# Editing a minibinder against a Bacteroidales pyrophosphokinase

The target is 2-amino-4-hydroxy-6-hydroxymethyldihydropteridine pyrophosphokinase from Bacteroidales bacterium.

Target sequence: MIFLLLGSNLGDRAANLAGARERLYERLVFEYFEYDESPKVYFSPEVKSEAVGFEGPFFLNQIVVFEELRISPLELLDVCQEIEVEMGREAHQAEYDDEDRRIYKDRIIDIDILAFDEIESDTKRLTLPHPQVWSRPFVMEIAALLPEEIFKHFQTIVNN

Starting minibinder sequence: MMKEVMKDLTEEEQEEFIAFLRENAAEGARLFFQLMGEKGGELSSQEIMREVLLILKKEFLEVIKSR

All structures and binding outcomes here are computed predictions, and none has been measured in an experiment.

## Variant 1: M6Q

M6Q, in the binder's first helix, is predicted to be highly damaging. Neither methionine nor the more polar glutamine keeps a consistent contact with the target. Elsewhere, binder Arg22 loses its contact with target Glu31 and its hydrogen bond to the backbone of target Phe33, and binder Ala29 leaves target Phe30. The effect may therefore be indirect, through a shift in how the binder sits. The starting design is kept.

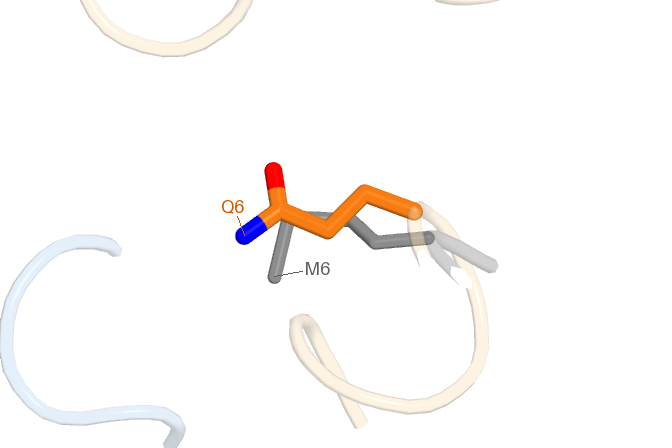
Binder edit M6Q, with the old side chain gray and the new one orange; target residues, blue in close-ups, are too distant to appear here. Each close-up shows one of several predicted models, with close polar atoms joined by dashes; the discussion ignores those that don't recur across predictions.

## Variant 2: L21I/A29G/M49L

With L21I/A29G/M49L, spanning the second and third helices, predicted binding is much weaker. Binder Ala29 nestles among target Glu22, Tyr25, Glu26 and Phe30, whereas glycine only grazes Glu22 and Phe30. Binder Ile21 adds a contact with target Phe30, and Leu49 keeps that ring but loses target Tyr25. Glycine could leave a gap and loosen the helix, but no single edit can be blamed. The set is dropped.

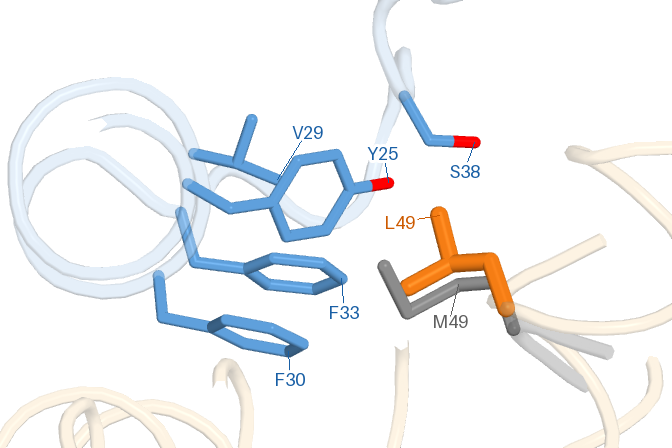
Binder edit M49L with target Tyr25, Val29, Phe30, Phe33 and Ser38.

## Variant 3: F33W

The calculation disfavors F33W, in the second helix. Binder Phe33 lies against target Arg21, Glu22, Tyr25 and Phe43. Tryptophan keeps these partners, reaches target Val41 and Val64, and hydrogen-bonds to the Arg21 backbone. However, binder Ala29 and Val52 both lose target Phe30, and binder Arg22 loses target Glu31. The larger ring seems to gain its local contacts at the expense of the wider fit, and it is not kept.

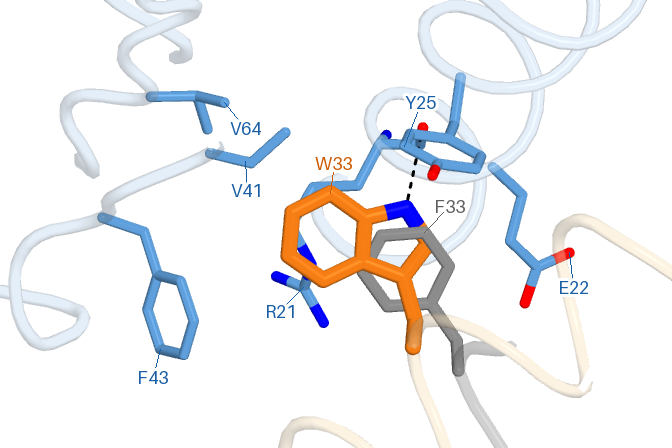
Binder edit F33W with target Arg21, Glu22, Tyr25, Val41, Phe43 and Val64.

## Variant 4: I18V/A26I/L53F

I18V/A26I/L53F is predicted to be very harmful. In the starting design, the binder's second helix brushes target Phe33 and Glu34 with Ile18, and target Glu26 with Ala26, while Leu53 in its third helix rests on target Phe33. After the edits, the binder cannot be placed reliably on the target. There are thus no new contacts to interpret, and the edits are discarded without revealing which is responsible.

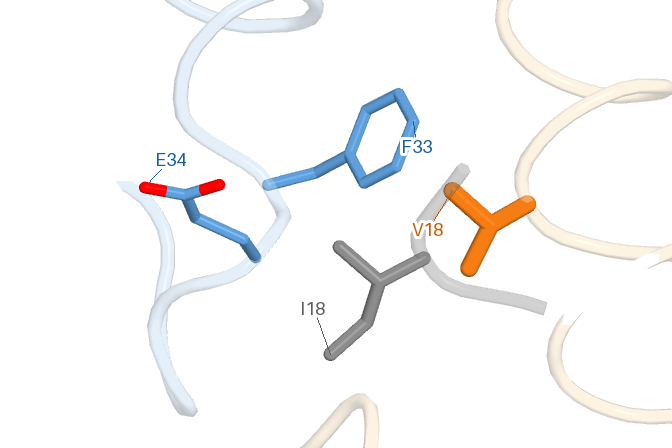
Binder edit I18V with target Phe33 and Glu34.

## Variant 5: F32V

F32V, in the second helix, is strongly disfavored by the calculation. Binder Phe32 leans on target Tyr25. Valine still reaches Tyr25 and also meets target Phe30, but binder Ala29 and Val52 lose their contacts with Phe30. A short, branched side chain probably cannot replace the broad face of an aromatic ring, and valine is also less suited to a helix. The starting design remains the best design so far.

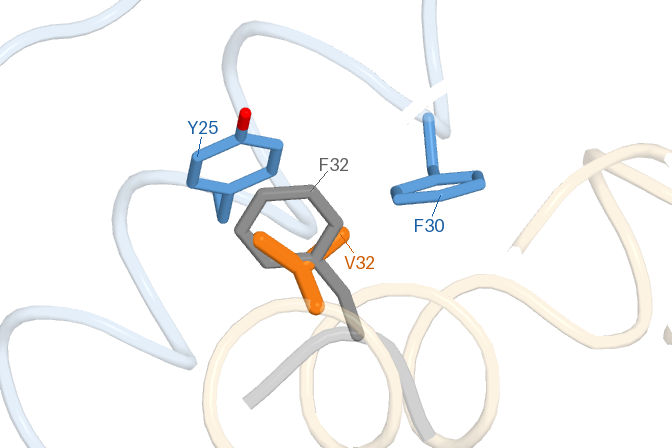
Binder edit F32V with target Tyr25 and Phe30.

## Variant 6: M2N/Q46D/M49T

Predicted binding is about the same with M2N/Q46D/M49T. In the binder's first helix, Asn2 keeps methionine's contacts with target Phe33 and Asp36, and adds hydrogen bonds to target Ser38 and the Glu34 backbone. In the third helix, Asp46 meets target Lys40 more fully than glutamine does, while Thr49 exchanges packing against target Tyr25 and Phe30 for a hydrogen bond to Tyr25. The polar gains may simply offset the lost nonpolar contact. These edits are not carried forward.

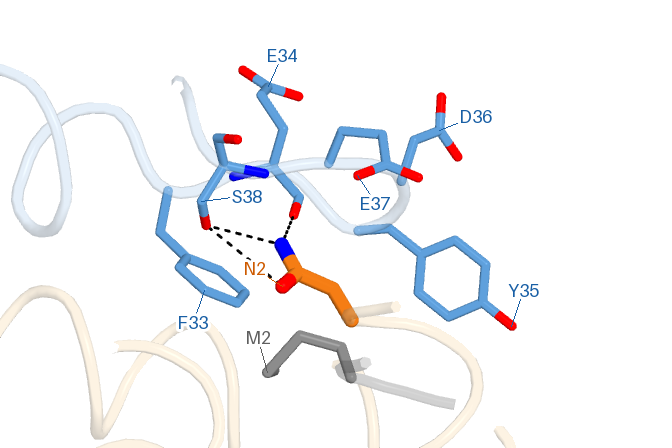
Binder edit M2N with the target loop from Phe33 to Ser38.

## Variant 7: L21I

On its own, L21I in the second helix is predicted to be advantageous. Both isomers contact target Phe33, but isoleucine branches closer to the backbone. Nearby, binder Arg22 gains contact with target Phe33, Ala25 with target Glu31, and Ala26 with target Glu26, although binder Met49 leaves target Tyr25. The new shape appears to seat the second helix better. This also suggests that the loss in variant 2 comes from its other edits or from the combination. The L21I variant becomes the best design so far.

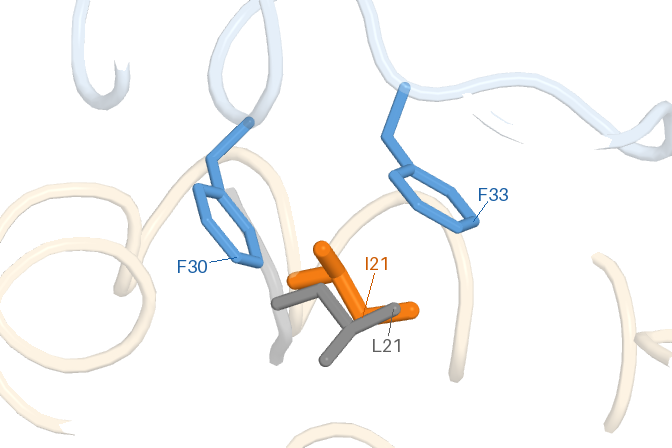
Binder edit L21I with target Phe30 and Phe33.

## Variant 8: I21M

I21M, at the same position, makes predicted binding much weaker. Methionine lies against target Phe30 instead of Phe33, and neighboring binder Arg22 loses its packing with target Glu31 and Phe33 along with its hydrogen bond. Leucine, isoleucine and methionine are all hydrophobic, so shape is the likely difference: a compact, branched side chain may hold this target loop better than a long, flexible one. Ile21 stays.

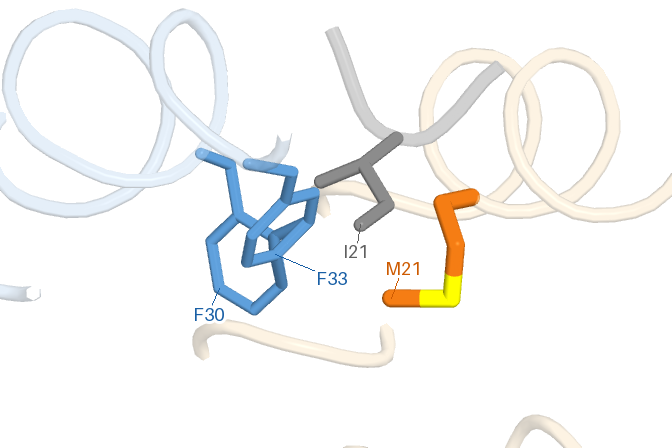
Binder edit I21M with target Phe30 and Phe33.

## Variant 9: G37Q

G37Q, late in the second helix, is predicted to be harmless but brings no gain. Neither residue engages the target consistently, and the other contacts are unchanged. The position appears to have room for a side chain without offering it a partner. The best design so far keeps Gly37.

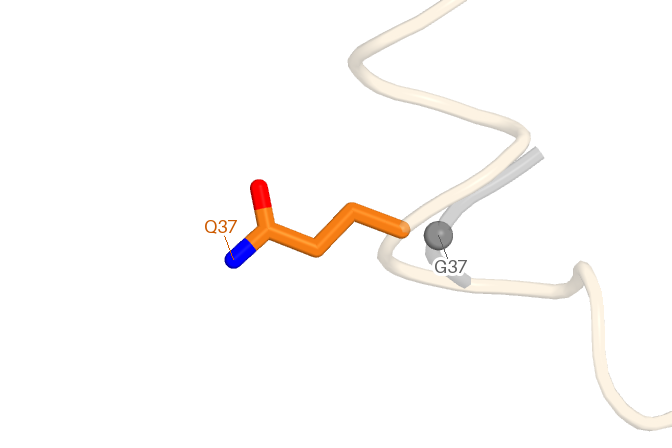
Binder edit G37Q, with no target residue near enough to be drawn.

## Variant 10: M6Q

Made on the design carrying Ile21, M6Q is predicted to be tolerated, with little change either way. Here binder Met6, in the first helix, rests against target Tyr35, which glutamine only skims. Binder Met49 gains target Ser38, while binder Phe32 loses target Phe30. Unlike in variant 1, binder Arg22 keeps its contacts, which may explain why the same edit costs so much less in this setting. It is not adopted here.

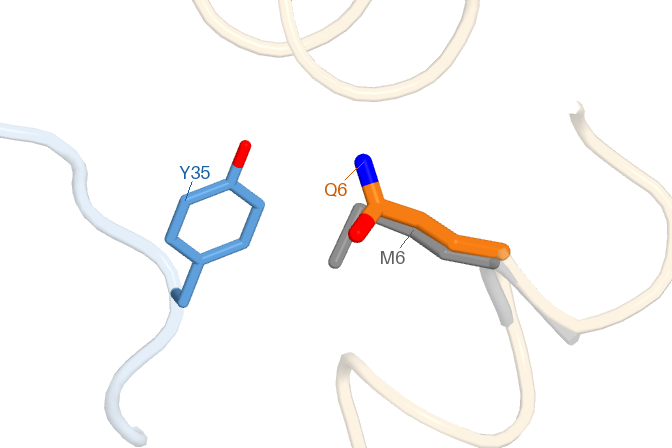
Binder edit M6Q with target Tyr35.

## Variant 11: R22M

The calculation strongly disfavors R22M, in the second helix. Binder Arg22 lies along target Glu31 and Phe33 and hydrogen-bonds to the Phe33 backbone. With methionine, no dependable arrangement of the complex emerges. Its side chain cannot donate that hydrogen bond and has no positive charge to complement this acidic loop, so the arginine plausibly serves as an anchor. Arg22 is retained.

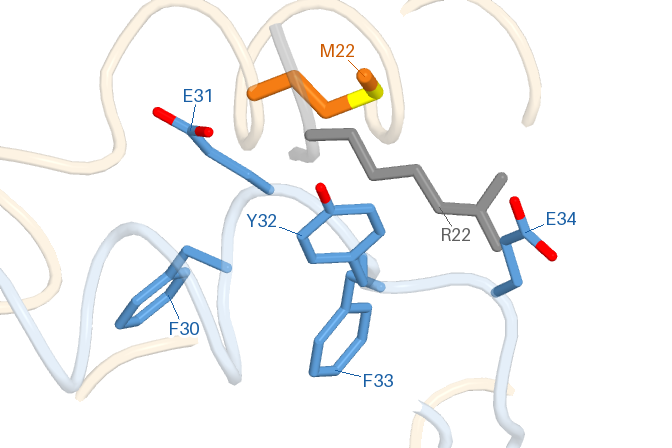
Binder edit R22M with target Phe30, Glu31, Tyr32, Phe33 and Glu34.

## Variant 12: F33E

Predicted binding is stronger with F33E, in the second helix. Glutamate keeps the ring's contacts with target Arg21, Glu22 and Tyr25, adds target Ala18, and forms a salt bridge with Arg21. It gives up target Phe43, which binder Met36 now covers. Binder Phe32 also reaches target Val41, and binder Ser45 hydrogen-bonds to that residue's backbone. Taken with the tryptophan result, this suggests that charge pairing is worth more here than aromatic bulk. Glu33 joins Ile21 in the best design so far.

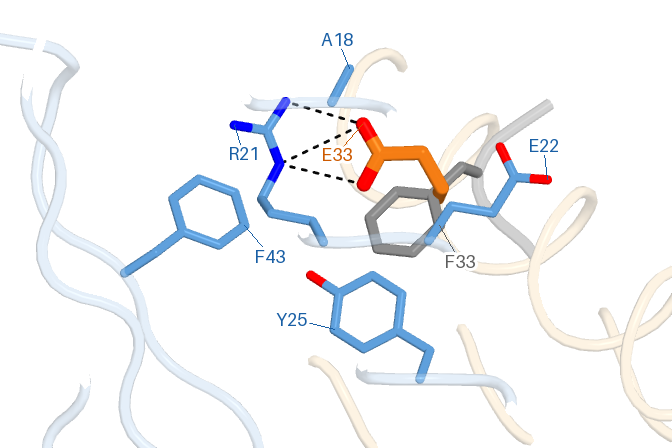
Binder edit F33E with target Ala18, Arg21, Glu22, Tyr25 and Phe43.

## Variant 13: Q46E

Q46E, in the third helix, leaves predicted binding essentially unchanged. Binder Gln46 contacts target Lys40 and hydrogen-bonds to the backbone of target Ser38. Glutamate forms a salt bridge with Lys40 but loses the hydrogen bond. One polar interaction seems to replace another of similar value, so a new salt bridge need not be a gain. Gln46 stays.

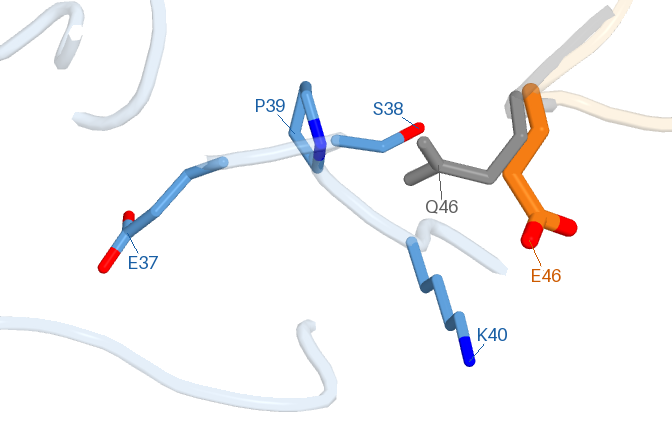
Binder edit Q46E with target Glu37, Ser38, Pro39 and Lys40.

## Variant 14: G28I

G28I, in the middle of the second helix, is predicted to be severely damaging. Glycine makes only glancing contact with target Phe30, whereas isoleucine presses against it. Farther away, binder Met2 and Met6 lose target Tyr35, and binder Ile18 loses target Phe33. The added bulk may shift the binder relative to this aromatic loop, and new hydrogen bonds from the first helix to target Asp36 apparently do not compensate. The edit is dropped.

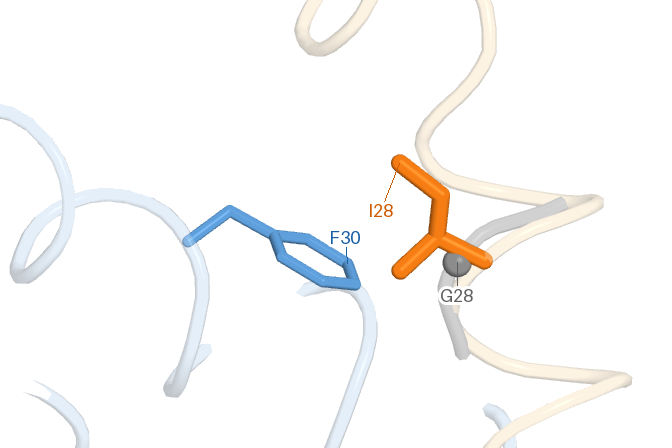
Binder edit G28I with target Phe30.

## Variant 15: A25I

A25I, one turn earlier in that helix, is disfavored by the calculation. Binder Ala25 fits against target Phe30 and Glu31, while isoleucine contacts target Glu26 and Phe30. Binder Met2, Met6 and Ile18 all lose target Tyr35. As at position 28, a larger residue beside target Phe30 seems to disturb contacts farther along the loop. Ala25 is kept.

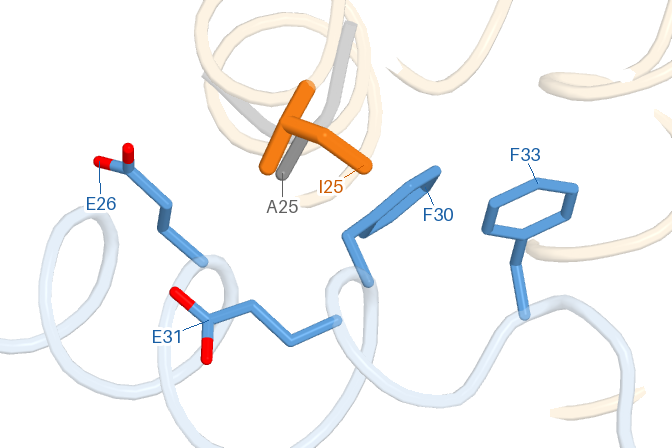
Binder edit A25I with target Glu26, Phe30, Glu31 and Phe33.

## Variant 16: M6Q/E11P/M49L

M6Q/E11P/M49L, with one edit in each helix, is predicted to be helpful. Binder Gln6 keeps methionine's contact with target Tyr35 and adds a hydrogen bond to it. Binder Leu49 sits against target Val29 and Phe30, a more hydrophobic pairing than methionine's Phe30 and Ser38. Binder Leu53 gains target Tyr35, although Met2 and Ile18 leave target Phe33.

Binder position 11 makes no lasting target contact before or after, but proline may steady the start of the second helix. The gain cannot be assigned to any one edit, and all three are carried forward.

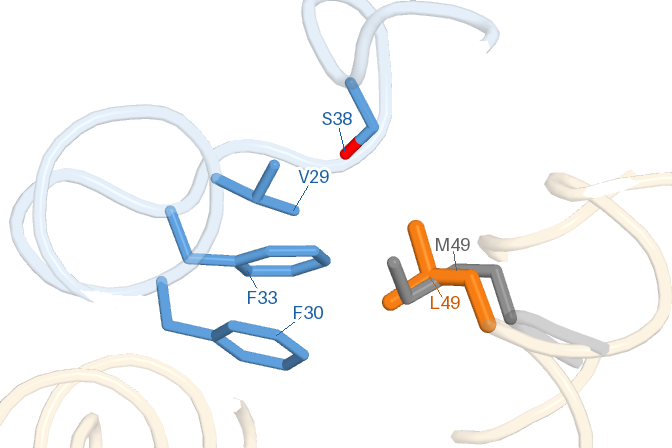
Binder edit M49L with target Val29, Phe30, Phe33 and Ser38.

## The final design

The best design overall is variant 16, which carries M6Q/E11P/L21I/F33E/M49L. Its predicted binding is much stronger than that of the starting design, and its interface is modelled with confidence.

Final sequence: MMKEVQKDLTPEEQEEFIAFIRENAAEGARLFEQLMGEKGGELSSQEILREVLLILKKEFLEVIKSR

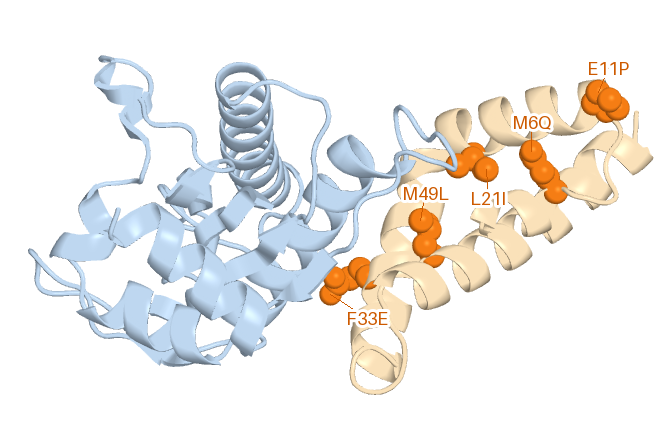
The final complex, with the target pale blue, the binder pale orange and side chains that differ from the start as orange spheres.

## What this target wants from a binder

The predictions favor a binder that covers the target's aromatic Tyr25, Phe30, Phe33 and Tyr35, with the second helix carrying most of the interface. That helix does best with two polar anchors: Arg22, which hydrogen-bonds to the backbone of target Phe33, and Glu33, which pairs with target Arg21. Beside them, the predictions favor branched Ile21 against target Phe33 and aromatic Phe32 against target Tyr25. Between them, small residues suit the close approach to target Phe30: Ala25, Gly28 and probably Ala29, which is changed only in combination.

The outer helices appear more adaptable. In the favored combination, binder Gln6 hydrogen-bonds to target Tyr35, while Leu49, Val52 and Leu53 give nonpolar cover to target Val29, Phe30, Phe33 and Tyr35. Either glutamine or glutamate serves at binder position 46, beside target Lys40.

The predictions argue against bulk at binder positions 25 and 28, methionine at 21 or 22, valine at 32 and tryptophan at 33. Extra contacts at an edited site tend not to be favored when they cost the binder its fit along the target loop from Glu31 to Tyr35.